KhpA is an RNA-binding protein, here from Acidimicrobiia. Its binding site for this minibinder is a helical surface with a hydrophobic centre and polar, partly basic edges.

Target sequence: MSDAETTDPVVDEVVEDDAAAEGGEPAANAKSVLEYLVKQVVDDPEAVSVSTSEGRRGGIQLDVRVGEGDMGRVIGKRGRIAQSIRTVVRAAAVKDDTTVDIEFVD

Starting binder, 94 residues: SNSDDDDDEDDYEEALEHIEVLKLIVSLIKKRPKNENPAELNIIMLILEILEELMKKIKPRVKDNEELNKELDELEDEFKDFFKEMEKIKKKRQ

In silico complex, binder last:
């Protein structure tokens, strides 16, 4: 486990030796809020999925996938709907002492 | 991008954007009267709690605009009423 990161060359063997190390579900509330809000916006709620993965430096990454044609609905004009969802979801994560990054994935 | 020093001038604009967040999110959660399962009710109540907390951060930033503060007070009353409705539904299911 390499942890001596420096900022010069970002040369680190990123190793995912603990791919199954989810001790409890971190950011479970953030994930549930994200999934719920996206489902309210899209035409096909059954196609919505949210994946949790380990973010950098102890954070959590939430990847959102939606059905065909629904990404524009979730992003909204000038990205306003996605930004509104991010604001609420990040606040949910803070209540669990967790930091999340949200990615809307094609 | 023709922005100058953008930290200070965005504080009021950020508050306005957050007001739009409040309105948008409450409209989304009110859109679903058809499904009252307990897990979903808990999520809705959590979202309302978050919106209330966001409201408390917004009010000082727009304190000098009486119309916006009145709108925020009305939104806050709406959130509290909706939260009480969700609590009532949840207790009926127990």
């Amino acid at each position: 486990m390499s942890d001596a990161e420096t900022t010069d060359p970002v040369v680190d063997e990123v190793v995912e030796d603990d791919a199954a190390a989810e001790g409890g579900e971190p950011a479970a509330n953030a994930k549930s809020v994200l999934e719920y809000l996206v489902k309210q916006v899209v035409d096909d709620p059954e196609a919505v999925s949210v994946s949790t993965s380990e973010g950098r430096r102890g954070g959590i990454q939430l990847d959102v996938r939606v059905g065909e044609g629904d990404m524009g609905r979730v992003i909204g004009k000038r990205g306003r709907i996605a930004q509104s969802i991010r604001t609420v979801v990040r606040a949910a994560a803070v209540k669990d002492d967790t930091t999340v990054d949200i990615e809307f994935v094609d | 991008s023709n922005s100058d020093d953008d930290d200070d001038e965005d504080d009021y604009e950020e508050a306005l954007e957050h007001i739009e967040v409040l309105k948008l999110i409450v409209s989304l959660i009110k859109k679903r009267p058809k499904n009252e399962n307990p897990a979903e009710l808990n999520i809705i109540m959590l979202i309302l709690e978050i919106l209330e907390e966001l409201m408390k951060k917004i009010k000082p930033r727009v304190k000098d605009n009486e119309e916006l503060n009145k709108e925020l007070d009305e939104l806050e009353d709406e959130f509290k009423d909706f939260f009480k409705e969700m609590e009532k539904i949840k207790k009926k299911r127990q």

The binder's first helix runs past target R80, S84 and V41, and its second past target Y36, V33 and K95. Each design adds mutations to the parent, the best binder so far. All structures and outcomes are computed, without experimental confirmation.

## Design 1

How is binding affected by L24T+K31N+I47L?

Result: Very negatively, by prediction, so the parent stays. In helix 1, the smaller, polar T24 trades target I81 for S84, and N31 loses a marginal contact with target Q40. In helix 2, L47 keeps isoleucine's partners, but neighbouring I43 and I50 lose target V33 and A91 respectively, suggesting a disturbed hydrophobic fit.

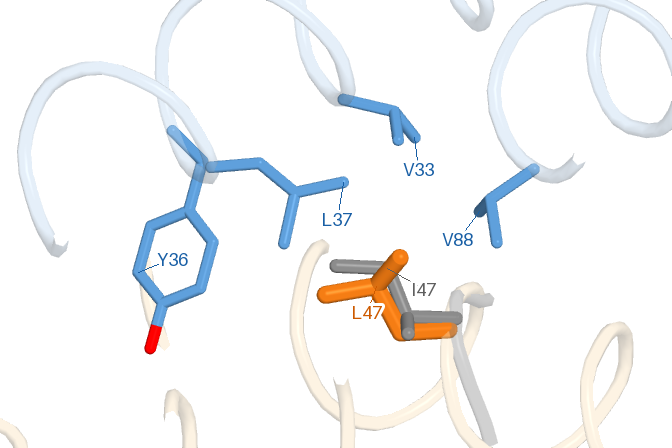
I47L beside target V33, Y36, L37 and V88, with the old side chain gray, the new orange and target residues blue. The close-ups each come from a single predicted structure, whose polar contacts are dashed; the text follows the consensus of the predictions, so the two can differ.

## Design 2

Does H18Q+V21D+L24I give better affinity than the parent?

Result: Yes, better predicted affinity, and this becomes the parent. Valine merely rested against target S84, whereas D21 hydrogen-bonds to target S84 and T87 and reaches Q83. A carboxylate plausibly suits those hydroxyls, though its effect isn't isolated: I24 also moves from target I81 to S84, and Q18 loses a faint contact with target T87.

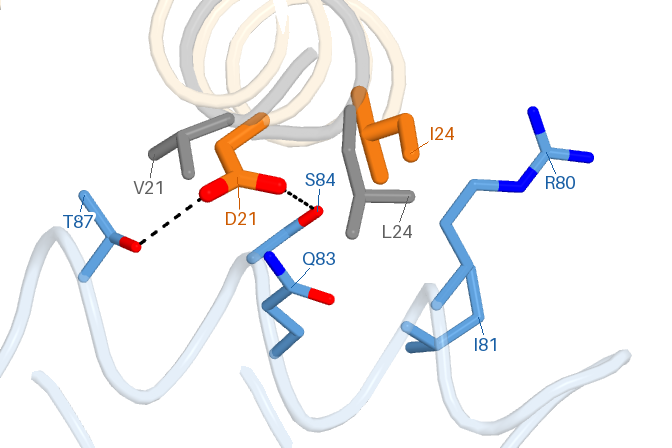
V21D+L24I near target R80, I81, Q83, S84 and T87, with the old binder overlaid on the new pose.

## Design 3

What would you expect L28I+E53R+F79W to do to binding strength?

Result: Probably nothing, as modelled, and the parent stays. I28 keeps target V41 and adds Q40. Reversing the charge at binder position 53 removes a salt bridge to target K95, apparently a dispensable one. W79, in helix 3, stays off the interface.

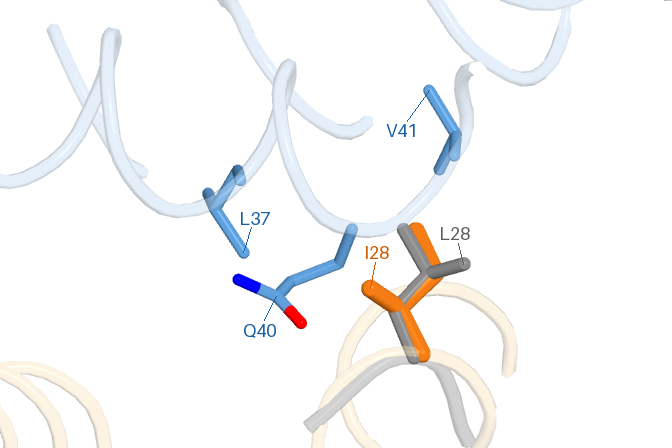
L28I with target L37, Q40 and V41.

## Design 4

Does E17D+E40P+K90S favour binding or disfavour it?

Result: It disfavours predicted binding and is dropped. D17 newly grazes target R80, position 90 remains out of contact, and P40 still meets target Y36. Proline may perturb helix 2, and elsewhere binder D21 sits less snugly against target Q83 and T87.

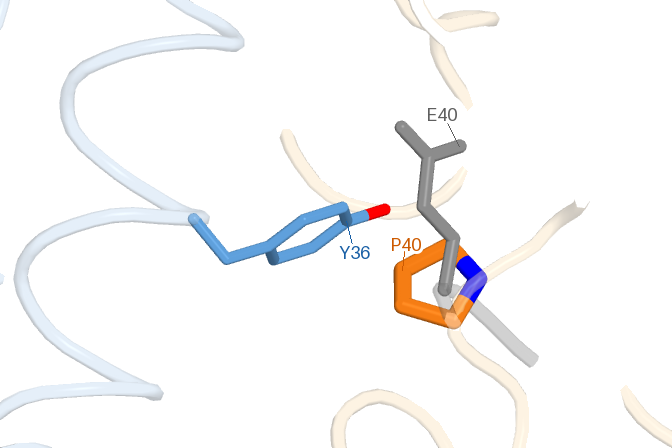
E40P beside target Y36.

## Design 5

Is I24F+L51M+L54M likely to hurt the interaction?

Result: No, the computed interaction is about the same, and the parent stays. F24's larger ring adds target I81 and flexible M54 adds target T87, while M51 loses a slight contact with target V88. Touching more surface brings no evident net benefit.

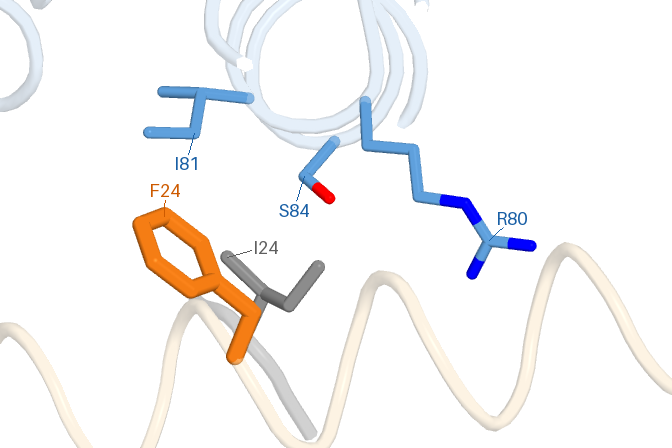
I24F with target R80, I81 and S84.

## Design 6

Is I47T+E53Y+E87K a gain or a loss for binding?

Result: A predicted wash, so it isn't kept. The smaller T47 only skims target V33, Y36 and L37, which isoleucine held closely. Y53 gives up the salt bridge but lies against target A91 and K95, and binder I50 gains target V88 and A91, possibly compensating. Binder K87 makes no lasting contact.

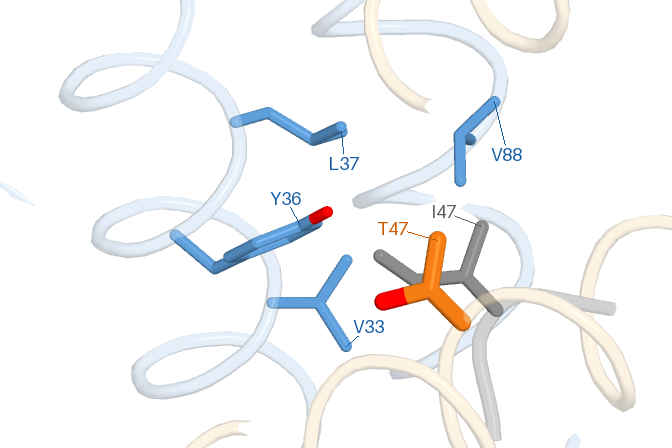
I47T with target V33, Y36, L37 and V88.

## Design 7

How does I25W+L28V+N42H affect binding?

Result: Negatively, as modelled, and the parent stays. Bulky W25 hydrogen-bonds to target S84 but exchanges target V88 for V41. The shorter V28 moves from target V41 to Q40, and H42 just brushes target N29. Binder D21 loses its hydrogen bond to target T87, perhaps because tryptophan displaces helix 1.

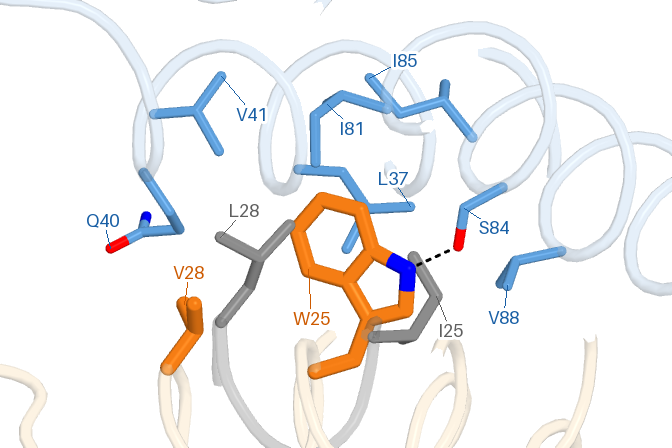
I25W+L28V with target L37, Q40, V41, I81, S84, I85 and V88.

## Design 8

Does I43F+L51Y+E87Y improve on the parent's affinity?

Result: No, predicted affinity is poorer, and it is set aside. F43 reaches beyond target Y36 to L37, while neither new tyrosine engages. The binder shifts, separating its L28 from target V41 and its I44 from target Y36. The ring at 43 may be too large.

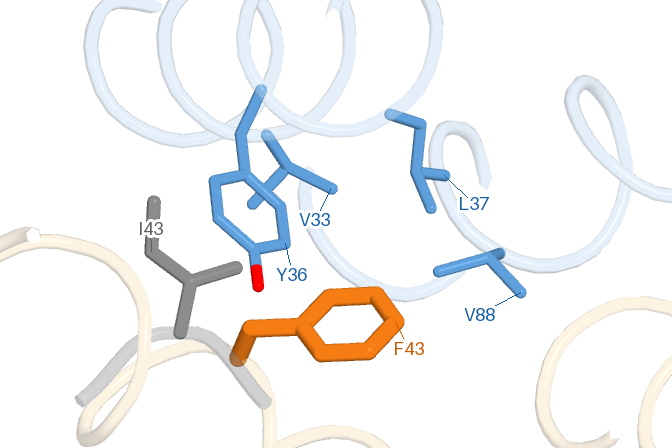
I43F near target V33, Y36, L37 and V88, with the old binder overlaid on the new pose.

## Design 9

What, if anything, should D21Q+I47L+K56P do to binding?

Result: Weaken it greatly, by prediction, so the parent stays. Q21 keeps the hydrogen bond to target T87 but loses that to S84. The binder repositions, with L47 leaving target V33, Y36 and L37 for V88. P56 has no target partner, but could distort helix 2.

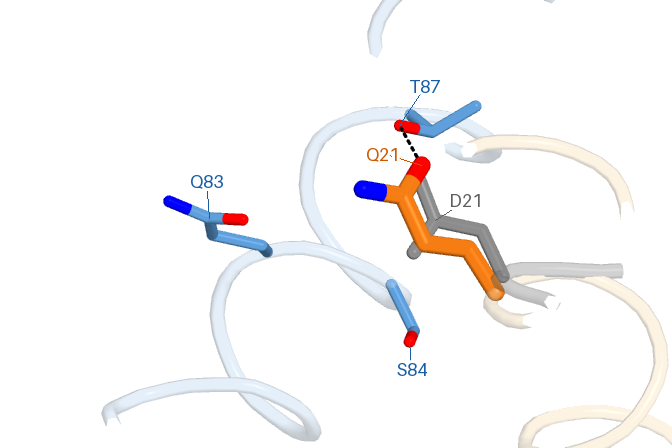
D21Q with target Q83, S84 and T87.

## Design 10

Is L28F+L46I+E87L favourable or unfavourable for binding?

Result: Unfavourable in the prediction, and it is dropped. F28 keeps target V41 and adds I81, but I46 only grazes target N29 and V33, where leucine sat closely. Binder E40 also loses target Y36, and binder L87 remains uninvolved. Looser contact along helix 2 may outweigh the ring's extra reach.

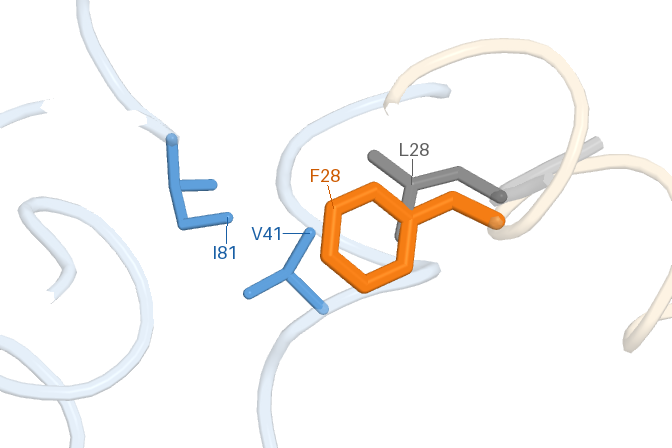
L28F with target V41 and I81.

## Design 11

Would D21E+L28F+I47V hurt the interaction?

Result: Yes, it is predicted to, and the parent stays. The longer E21 still hydrogen-bonds to the polar patch, and F28 adds target Q40 and I81. V47, a carbon shorter than isoleucine, keeps target V33 but loses Y36 and L37, a plausible cost.

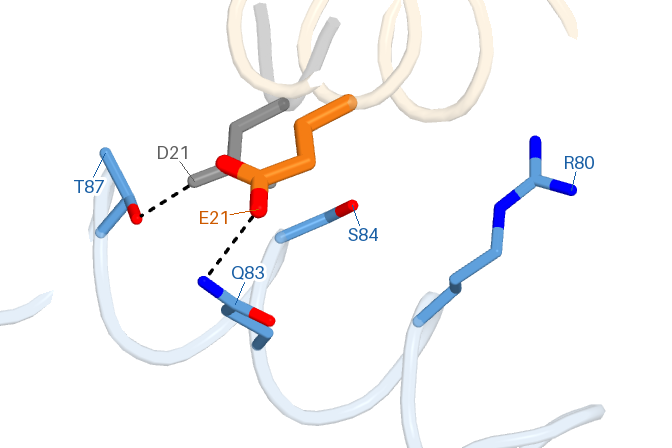
D21E with target R80, Q83, S84 and T87.

## Design 12

Does I47F+E52K+K56L amount to a gain or a loss?

Result: A large predicted loss, so it is discarded. F47 exchanges target Y36 for V88 while keeping V33 and L37. Binder positions 52 and 56 have no stable partners before or after. The contacts don't explain so large a drop.

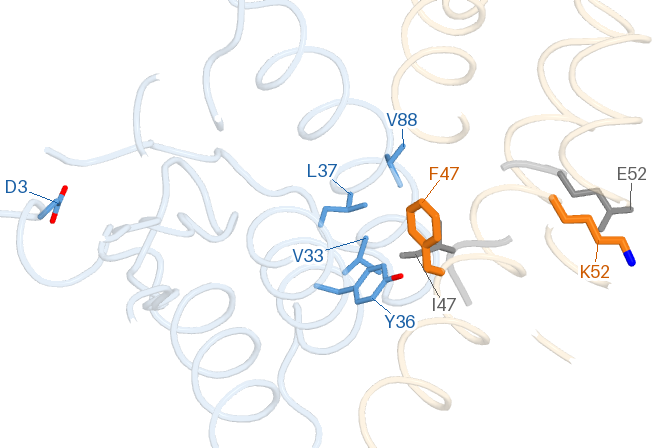
I47F+E52K with target D3, V33, Y36, L37 and V88.

## Design 13

How does binding respond to I47V+L51K+E52D?

Result: Very negatively, as computed, and the parent stays. V47 gives up target V33, Y36 and L37 and only skims V88. K51 puts a charge where leucine brushed target V88, and D52 remains out of contact. The hydrophobic centre is probably less well covered.

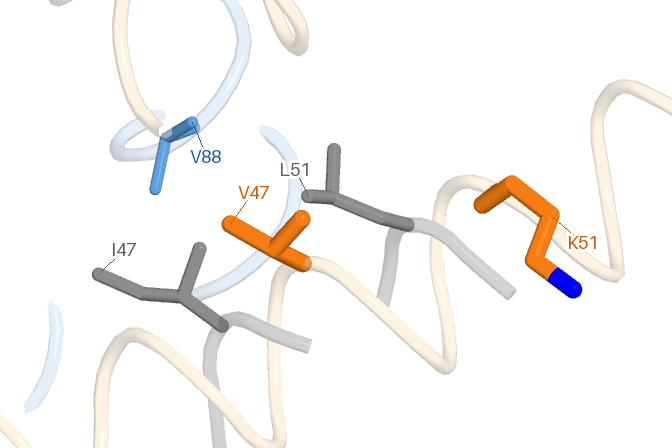
I47V+L51K near target V88, with the old binder overlaid on the new pose.

## Design 14

Does I25K+E40R+I50V give higher affinity than the parent?

Result: No, far poorer predicted affinity, and it is dropped. The binder cannot be placed reliably, so its new contacts are unknown. Previously E40 met target Y36, I50 met target A92 and K95, and I25 nestled among target L37, S84, I85 and V88. Burying lysine in that last, largely nonpolar pocket is probably costly.

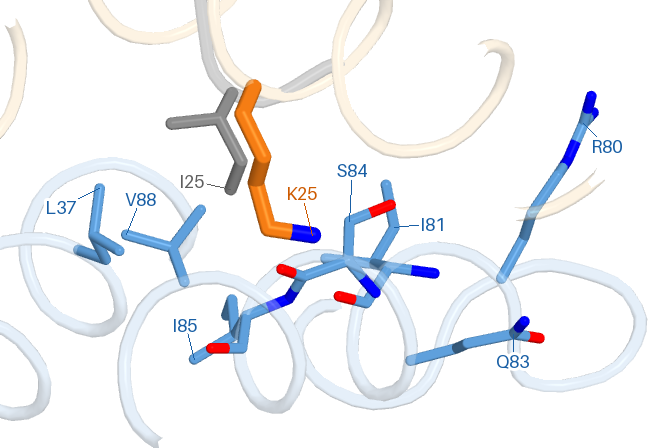
I25K overlaid on the parent's pose, with target L37, R80, I81, Q83, S84, I85 and V88.

## Design 15

What effect on binding would you expect from I44T+L46Q+E49Q?

Result: Probably none, by prediction, and the parent stays. T44 replaces nonpolar contact with a hydrogen bond to target Y36. Q46 loosens from target N29 and V33, and neutral Q49 loses a salt bridge to target K95. These positions seem to tolerate uncharged polar side chains.

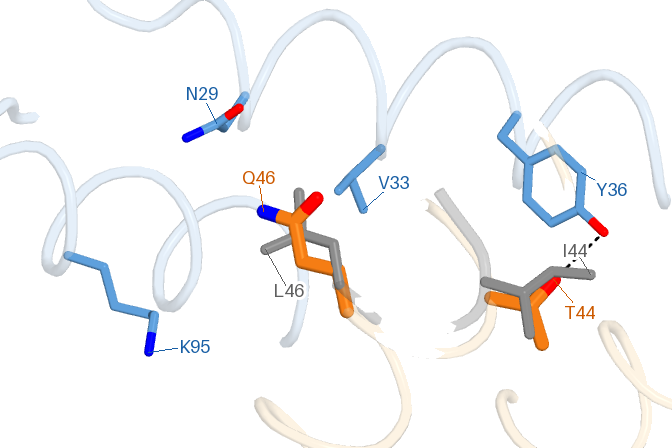
I44T+L46Q with target N29, V33, Y36 and K95.

## Design 16

Does S27A+I29L+I43V favour or disfavour binding?

Result: It favours predicted binding and becomes the parent. V43 fits against target S32, V33 and Y36, where the parent's isoleucine met only Y36. Binder position 27 stays out of contact, and L29 still only brushes target Y36 and L37. The smaller valine may seat helix 2 better, though it was never tested alone.

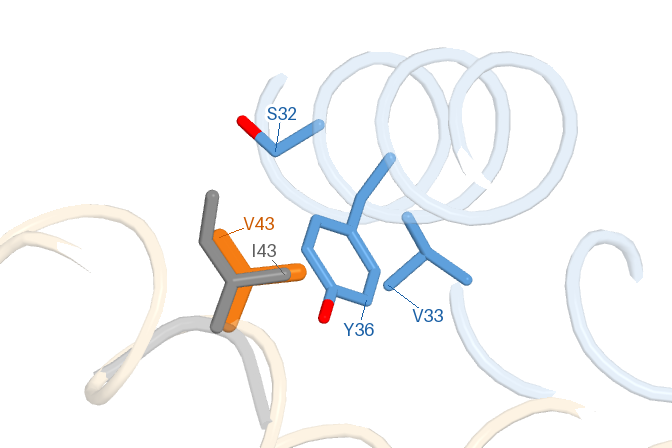
I43V with target S32, V33 and Y36.

## What this target wants

Design 16 is the best overall, carrying H18Q+V21D+L24I+S27A+I29L+I43V. Its modelled interface is confident, and its predicted binding is far better than the starting binder's.

Final sequence: SNSDDDDDEDDYEEALEQIEDLKIIVALLKKRPKNENPAELNVIMLILEILEELMKKIKPRVKDNEELNKELDELEDEFKDFFKEMEKIKKKRQ

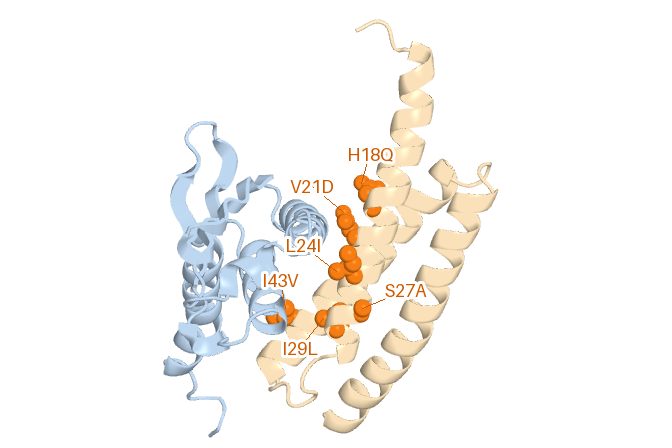
The final complex, with the target pale blue, the binder pale orange and side chains that differ from the start as orange spheres.

On binder helix 1, the predictions favour aspartate at 21, which hydrogen-bonds to target S84 and T87 and, like binder E20, forms a salt bridge with target R80. Beside it they favour medium aliphatic residues: I25 in the hydrophobic pocket, and leucine or isoleucine at 28 against target V41.

On helix 2, they favour compact V43 and I47 over target V33 and Y36, with I50 and L54 covering target A92 and A91. Every design replacing I47 fares worse except the threonine one, where other contacts may compensate. The salt bridges from binder E49 and E53 to target K95 each seem expendable.

The predictions argue against aromatic bulk at binder positions 25, 28, 43 and 47, lysine near the hydrophobic centre, and proline in helix 2. Because the mutations come in groups, each of these preferences remains an inference.